The target was a ubiquitin-like domain-containing protein from an unclassified Candidatus Micrarchaeota archaeon.

Target sequence: MSEFNIKVTQTTSGKEIILAVEGDYSVSSVLEVLAENLHLKDRFVLATKENKILNPDMTLEEAEIKENQELLLIPDPTGG

Starting nanobody, numbered sequentially along the chain: QVQLQESGGGLVQAGGSLRLSCAASGRTSILNSMGWFRQAPGKEREFVATVHPKYGIKVYADFVKGRFTLSRDNAKNMVYLQMNSLKPEDTAVYYCGARQVIKYPGLREIIFYWGQGTQVTVSS

In silico complex, binder last:
Amino acid sequence: MSEFNIKVTQTTSGKEIILAVEGDYSVSSVLEVLAENLHLKDRFVLATKENKILNPDMTLEEAEIKENQELLLIPDPTGG
Amino acid sequence: QVQLQESGGGLVQAGGSLRLSCAASGRTSILNSMGWFRQAPGKEREFVATVHPKYGIKVYADFVKGRFTLSRDNAKNMVYLQMNSLKPEDTAVYYCGARQVIKYPGLREIIFYWGQGTQVTVSS
């Protein structure tokens, strides 16, 4: 699979970052990298701009995430 | 237990290009990410780009806007930053940085490793 960019906006800060990913990467691996990069202490989820939460067990390809997709990093509404 | 060595900085005209290199040595298997940060005079050090050695995911700051490309050579524990379309506001000391995440029950500890920095100066 080829590498492509996605943009992630952390809703709590408005901070935007770009990730270079491949379609066979899991949503959970993206979340782990974001947590480490942004020093996140709480649980977070990725969602589309339409606020549809991505299943962490899916690959990016399975979740239909494409080049230049914009995603939101949102605090987990369930709290655990 | 980890040493980082930068190279490739210098003076370049606006619109020009530079390639920064960072070599990691020592106990590099403990690292969770490697990449580049920069600090301009009178400003706080800011994130530029990192790569997670295990997952291969690269993260770029928004201001990069496709002008910089991070690449790596895992076998040599090297990361590179190709900087194109350089602007005077890119003038800064560029630091190679690496992170180790240590997990305990209920908490995480993050240890940073830094190189000495390499000056990039972009003249107009």

All structures and binding outcomes here are computed predictions, untested by experiment.

## Candidate 1: Y55L and G56D

In the nanobody's CDR2, Y55 packed against target S29, E32 and V33 and hydrogen-bonded to E32 and, through backbone, Y25. G56 grazed target A20 and Y25. With Y55L and G56D applied, predicted binding weakened greatly, so the starting design remained the template, the best design so far and the basis for further substitutions.

Leucine kept the packing but neither hydrogen bond. D56 made a backbone hydrogen bond to Y25 but brought negative charge near target E22. Either substitution could have been responsible.

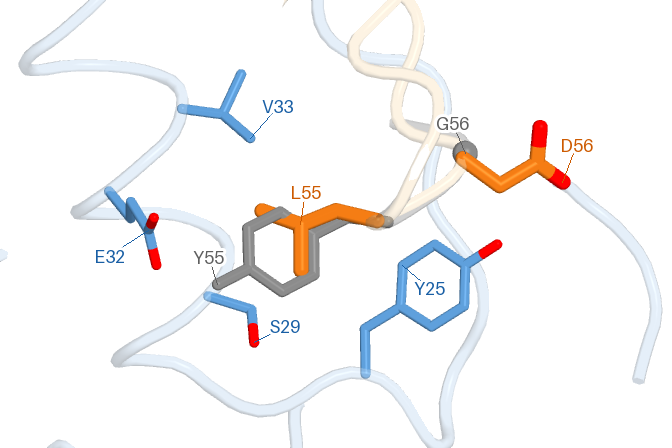
Y55L and G56D beside target Y25, S29, E32 and V33, with old side chains gray, new ones orange and target residues blue. These views use one predicted model apiece and draw its polar contacts as dashes; the discussion ignores those that don't recur across predictions.

## Candidate 2: L107E and F112Y

In CDR3, L107 had no stable target contact, and F112 only brushed target H39. Here L107E and F112Y raised predicted binding, and this candidate became the template.

Tyrosine's added hydroxyl offered a hydrogen bond to H39, and binder I110 now packed on that histidine, although binder R99 lost its bond to the target's E36 backbone. E107 made no lasting contact. A better hold on H39 may explain the gain, but neither substitution was tested alone.

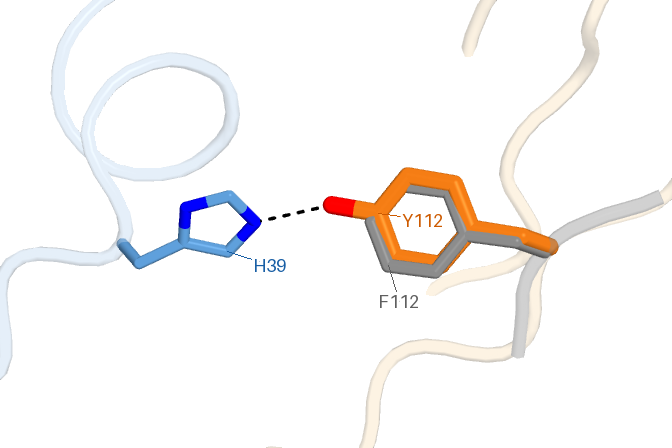
F112Y beside target H39.

## Candidate 3: M34I

M34, in CDR1, made no sustained contact with the target. The M34I variant was predicted to bind more tightly and became the template.

Isoleucine also stayed off the target, and binder K103 lost its salt bridge to target E32, so the contacts did not explain the gain. The branched side chain may have steadied the nanobody internally.

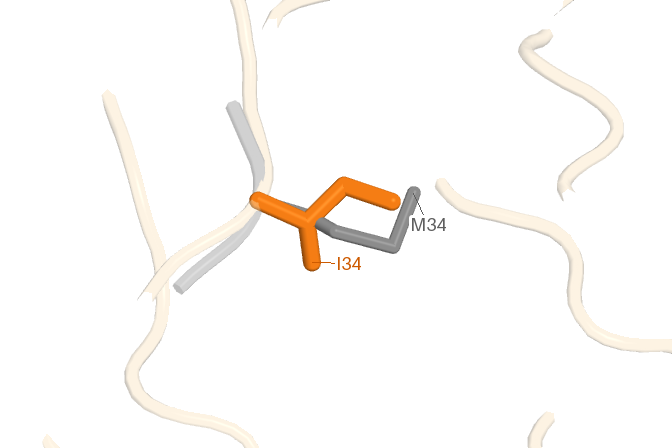
M34I, with no target residue near enough to draw.

## Candidate 4: I57P and Y104E

CDR2's I57 nestled between the target's strand (L19, V21), loop (Y25) and helix (S29, V30, V33), while CDR3's Y104 had no stable contact. Together, I57P and Y104E were predicted to be highly detrimental to binding.

Proline packed only against V21, Y25 and V33, and binder Y55 lost its hydrogen bond to E32. E104 remained unengaged. Poorer filling of this largely hydrophobic patch was a plausible cause, though the glutamate may have contributed.

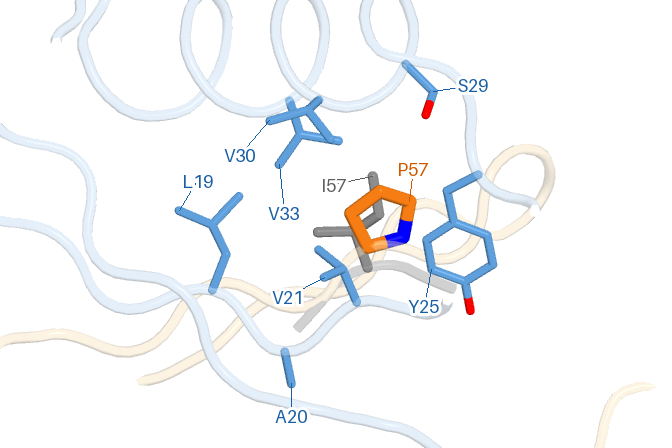
I57P among target L19, A20, V21, Y25, S29, V30 and V33.

## Candidate 5: G56W

Binder G56 lay lightly against target Y25. When G56W was applied, modelled binding weakened sharply.

Tryptophan gained a backbone hydrogen bond to Y25 but no packing in return for its bulk. Glycine can adopt backbone angles that strain other residues, and CDR2 may have needed that freedom between Y55 and I57.

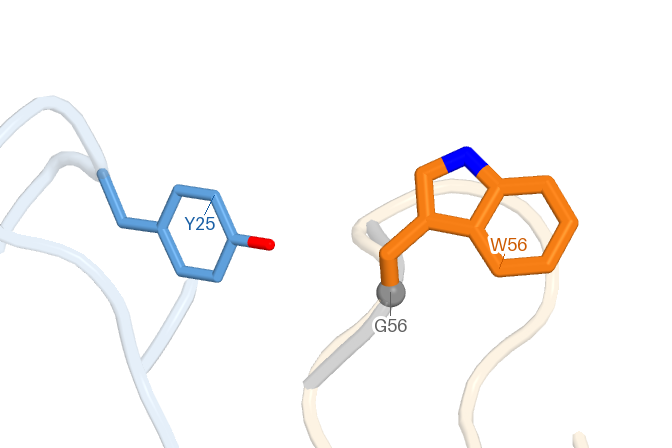
G56W beside target Y25.

## Candidate 6: Y55H and R108G

Binder Y55 packed on target S29, E32 and V33 and hydrogen-bonded to E32, while CDR3's R108 skimmed target A35, E36 and L40. Here Y55H and R108G lowered predicted binding.

Histidine preserved the hydrogen bond but no longer packed on V33, and G108 had no steady contact. The smaller ring probably covered the helix less well, although glycine could also have loosened CDR3.

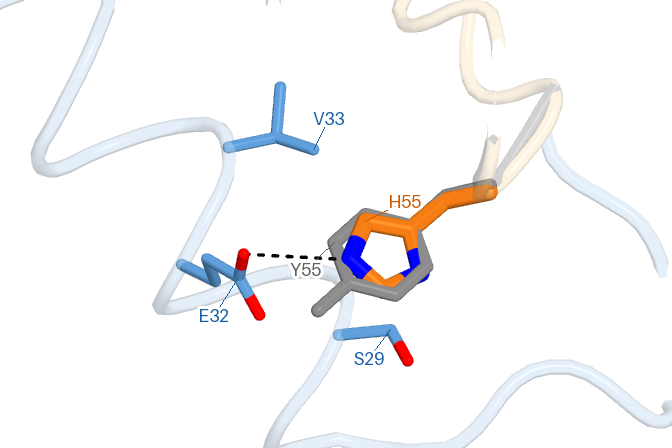
Y55H beside target S29, E32 and V33.

## Candidate 7: I110N

I110, in CDR3, rested against target H39. The I110N variant was predicted to bind about as tightly as the template, which was retained.

Asparagine only grazed H39, suggesting that this hydrophobic contact contributed little.

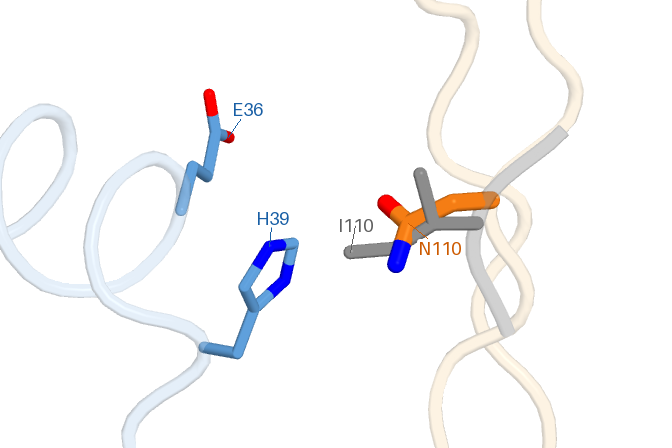
I110N near target E36 and H39.

## Candidate 8: K58R and Y112N

CDR2's K58 packed on target E3 and A20, formed a salt bridge with E3 and paired backbones with A20. Binder Y112 by now touched target H39 only lightly. K58R with Y112N was expected to be very harmful to binding.

Arginine kept the salt bridge and the A20 contacts but stopped packing on E3, and N112 lost touch with H39. These modest changes did not readily explain so large a drop.

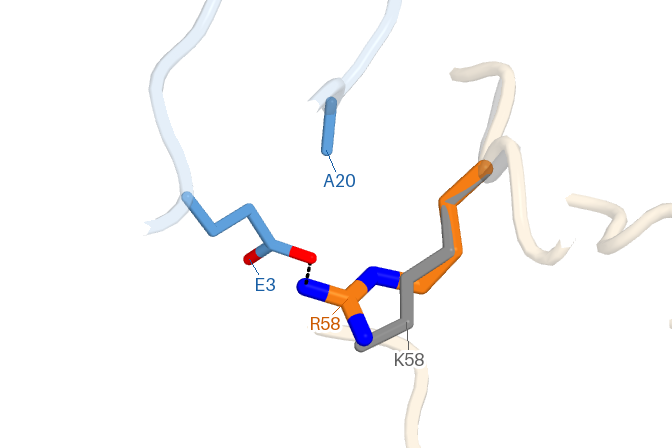
K58R beside target E3 and A20.

## Candidate 9: Y55R and V59W

Binder Y55 lay on the target helix, bonded to E32, and CDR2's V59 loosely bordered target I17, I18, L19, V33 and N37. With Y55R and V59W applied, predicted binding weakened severely.

R55 formed a salt bridge with E32 but lost S29, while W59 packed on target I17, L19, L34, N37 and L38. The extra contacts did not rescue the pair, perhaps because tryptophan crowded the groove or arginine replaced the aromatic ring poorly.

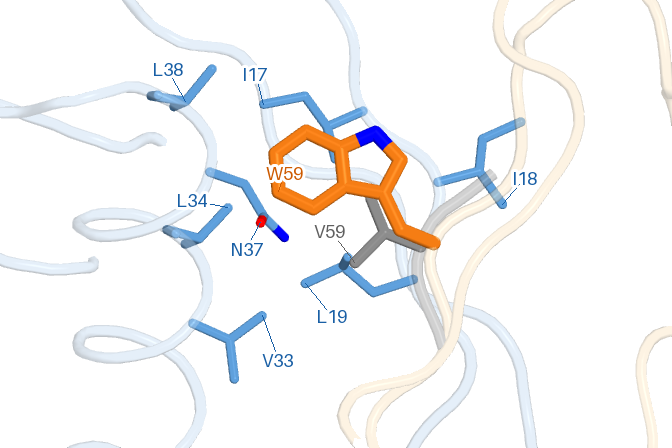
V59W among target I17, I18, L19, V33, L34, N37 and L38.

## Candidate 10: Y55W and K103R

Binder Y55 both packed on and hydrogen-bonded to target E32, which CDR3's K103 just reached. Here Y55W and K103R lowered computed binding substantially.

W55 packed on target S29 and V33 and made a backbone hydrogen bond to Y25, but lost E32. R103 formed salt bridges with target E32 and E36. Tyrosine's particular fit may have mattered more than these added charge pairs.

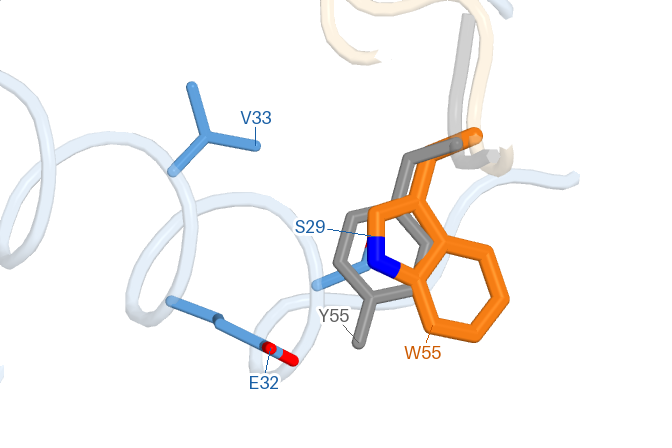
Y55W beside target S29, E32 and V33.

## Candidate 11: N32K and G56V

CDR1's N32 packed on and hydrogen-bonded to target E36, and binder G56 brushed target Y25. The variant carrying N32K and G56V was predicted to bind far less tightly than the template.

Despite its complementary charge, K32 barely reached E36, and V56 still only brushed Y25. The result fitted a need for glycine at 56, though lysine's share was unknown.

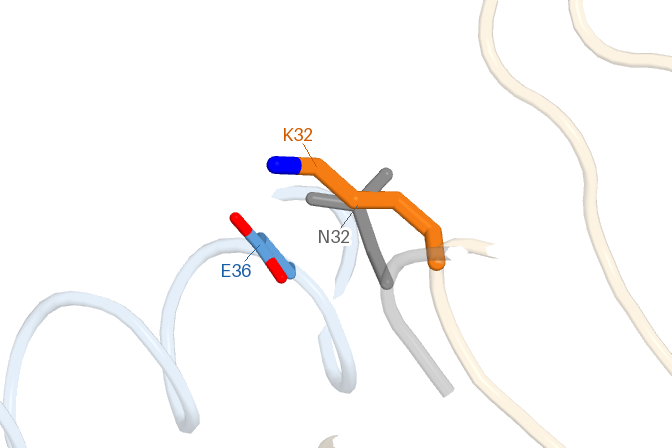
N32K beside target E36.

## Candidate 12: R108V and Y112N

Binder R108 skimmed target A35, E36 and L40, and Y112 grazed target H39. R108V with Y112N was predicted to be roughly neutral for binding, and the template stood.

Neither replacement held a contact, but binder V59 packed on target L19 and R99 hydrogen-bonded to H39, possibly compensating. Tolerance of Y112N here cast suspicion on K58R in candidate 8.

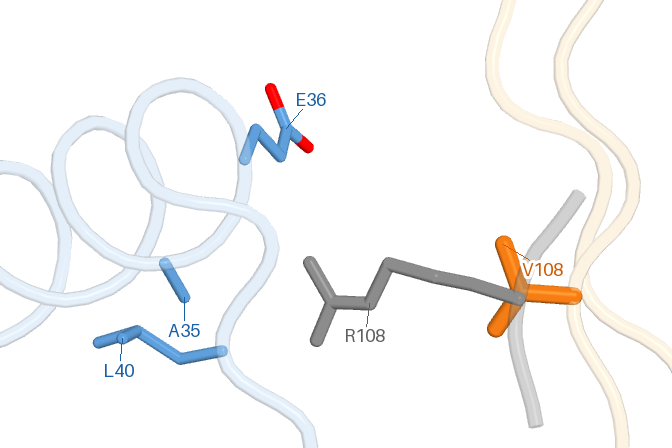
R108V near target A35, E36 and L40.

## Candidate 13: Y112R

Binder Y112 sat at the edge of target H39. When Y112R was applied, predicted binding weakened.

Arginine touched H39 just as lightly, leaving the loss unexplained by contacts. Since asparagine had been tolerated, arginine's length or charge seemed a likelier cause than removal of the ring.

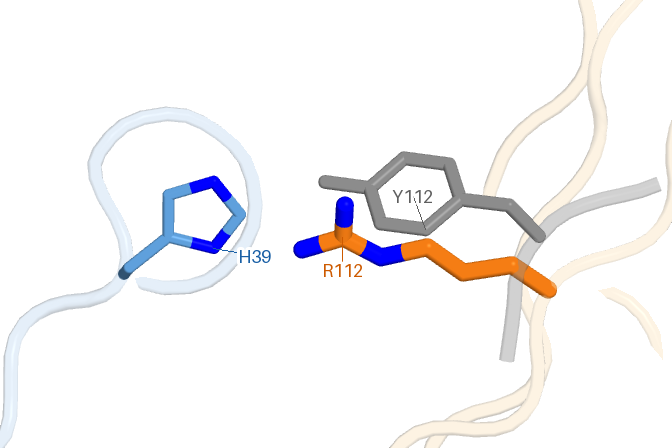
Y112R beside target H39.

## Candidate 14: K58E and R108G

Binder K58 paired its charge with target E3 and its backbone with A20, while R108 lightly touched target A35, E36 and L40. Here K58E and R108G lowered predicted binding steeply.

E58 kept the A20 contacts but replaced the salt bridge with a like charge near E3, and G108 made no stable contact. Repulsion plausibly contributed, although the two substitutions were not separated.

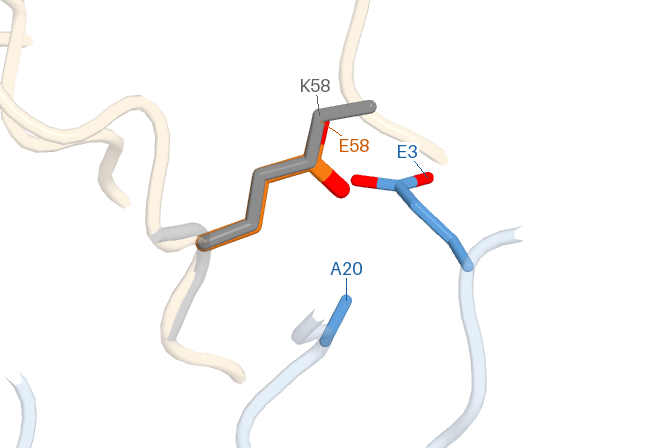
K58E beside target E3 and A20.

## Candidate 15: I57P and K58A

Binder I57 filled the patch between the target's strand and helix, and K58 held target E3 and A20. The I57P and K58A variant was predicted to bind much less tightly than the template.

No reliable binding arrangement emerged, so new contacts could not be assigned. Losing isoleucine's shape and lysine's charge together may have removed the main anchor.

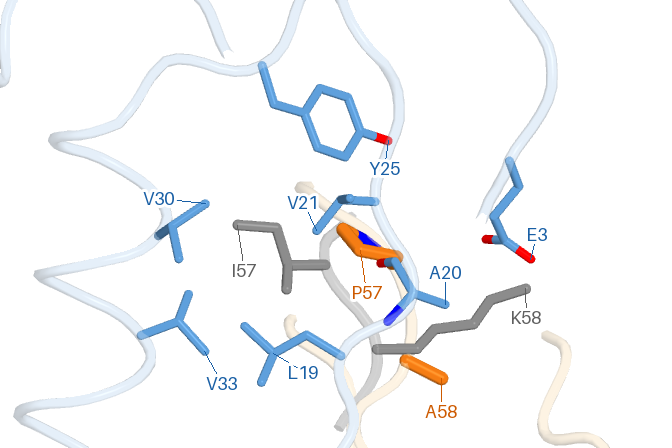
I57P and K58A, overlaid on the template's pose, near target E3, L19, A20, V21, Y25, V30 and V33.

## Candidate 16: H52G and I57Y

CDR2's H52 packed on target V33 and hydrogen-bonded to E36, while I57 met V33 and the surrounding hydrophobic patch. H52G with I57Y was expected to be strongly detrimental to binding.

This variant could not be placed on the target with confidence. Glycine removed a side chain that held the helix, and tyrosine may have been too large for isoleucine's niche.

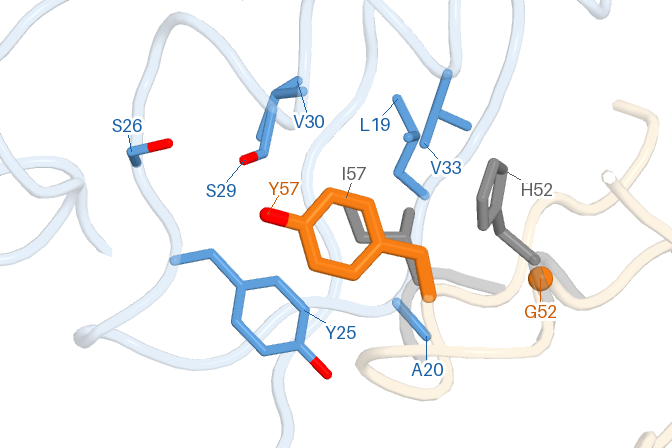
I57Y and H52G near target L19, A20, Y25, S26, S29, V30 and V33.

## Candidate 17: H52D and Y112N

Binder H52 contacted target V33 and E36, and Y112 brushed target H39. With H52D and Y112N applied, modelled binding weakened greatly.

D52 still packed on V33 but faced E36 with a like charge instead of a hydrogen bond. N112 lost H39, while binder I57 lost target V21 and V59 gained L19. Given the earlier tolerance of Y112N, aspartate was the likelier cause.

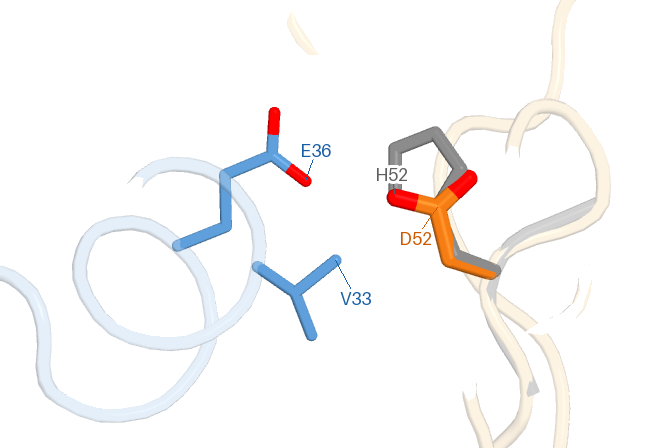
H52D beside target V33 and E36.

## Candidate 18: N32S and R108N

Binder N32 packed on and hydrogen-bonded to target E36, and R108 skimmed target A35, E36 and L40. Here N32S and R108N kept predicted binding about steady, and the template was unchanged.

Serine only grazed E36 and N108 held no contact, but binder R99 now packed on E36. The original contacts were apparently dispensable or replaceable.

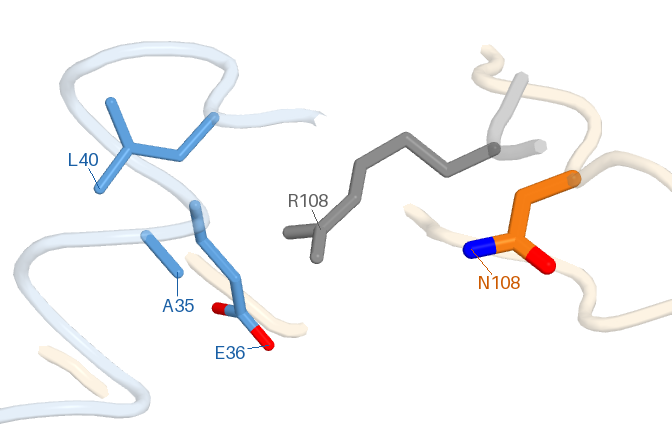
R108N near target A35, E36 and L40.

## Candidate 19: P53L and R99F

CDR2's P53 had no stable target contact, while CDR3's R99 packed on and hydrogen-bonded to target N37. The P53L and R99F variant was predicted to bind far more tightly and became the template.

F99 packed against target E36, and L53 stayed off the target. Binder Y55 regained its backbone hydrogen bond to Y25, K103 recovered its salt bridge with E32, and D62 packed on target E16. Ring packing or a relaxed CDR2 may have improved the seating, but neither substitution could be credited alone.

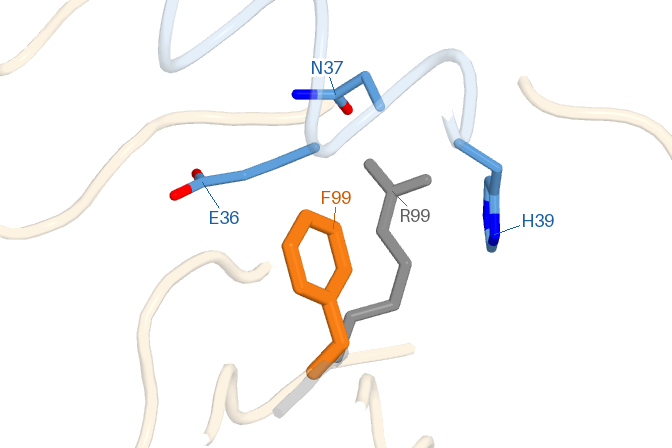
R99F beside target E36, N37 and H39.

## What the predictions favored

Candidate 19 was the best overall, carrying M34I, P53L, R99F, L107E and F112Y. It had a confidently modelled interface and far better predicted binding than the starting nanobody.

Final sequence: QVQLQESGGGLVQAGGSLRLSCAASGRTSILNSIGWFRQAPGKEREFVATVHLKYGIKVYADFVKGRFTLSRDNAKNMVYLQMNSLKPEDTAVYYCGAFQVIKYPGEREIIYYWGQGTQVTVSS

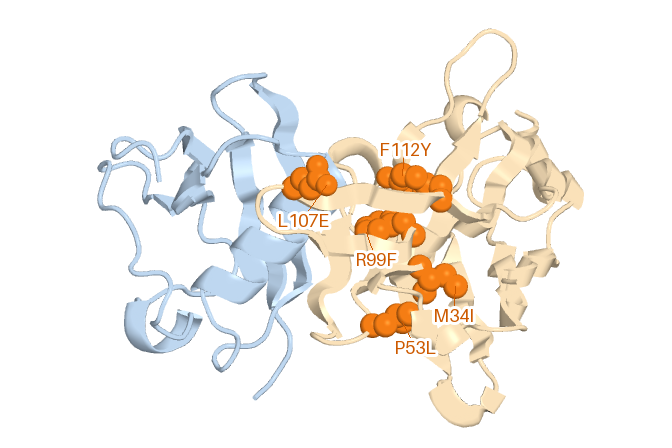
The final complex, with the target pale blue, the binder pale orange and side chains differing from the start shown as orange spheres.

The predictions favored a closely fitted CDR2: histidine at 52 against target V33, tyrosine at 55 for helix packing and a hydrogen bond to E32, glycine at 56, isoleucine at 57 in the hydrophobic patch, and lysine at 58 opposite E3. Backbone bonds from binder K58 and Y60 held the target strand at A20 and I18, and T50 bonded to N37. Most of these preferences were inferred from paired substitutions.

In CDR3, the best design placed hydrophobic F99 and V101 against target E36, positive K103 opposite E32, and Y112 against H39. Binder positions 108, 110 and 112 tolerated some replacements, and isoleucine at 34 helped without direct contact.

The predictions argued against acidic residues at binder positions 52 and 58, side chains at 56, proline or a bulky ring at 57, and arginine at 112. Added salt bridges or packing did not rescue candidates that also replaced Y55.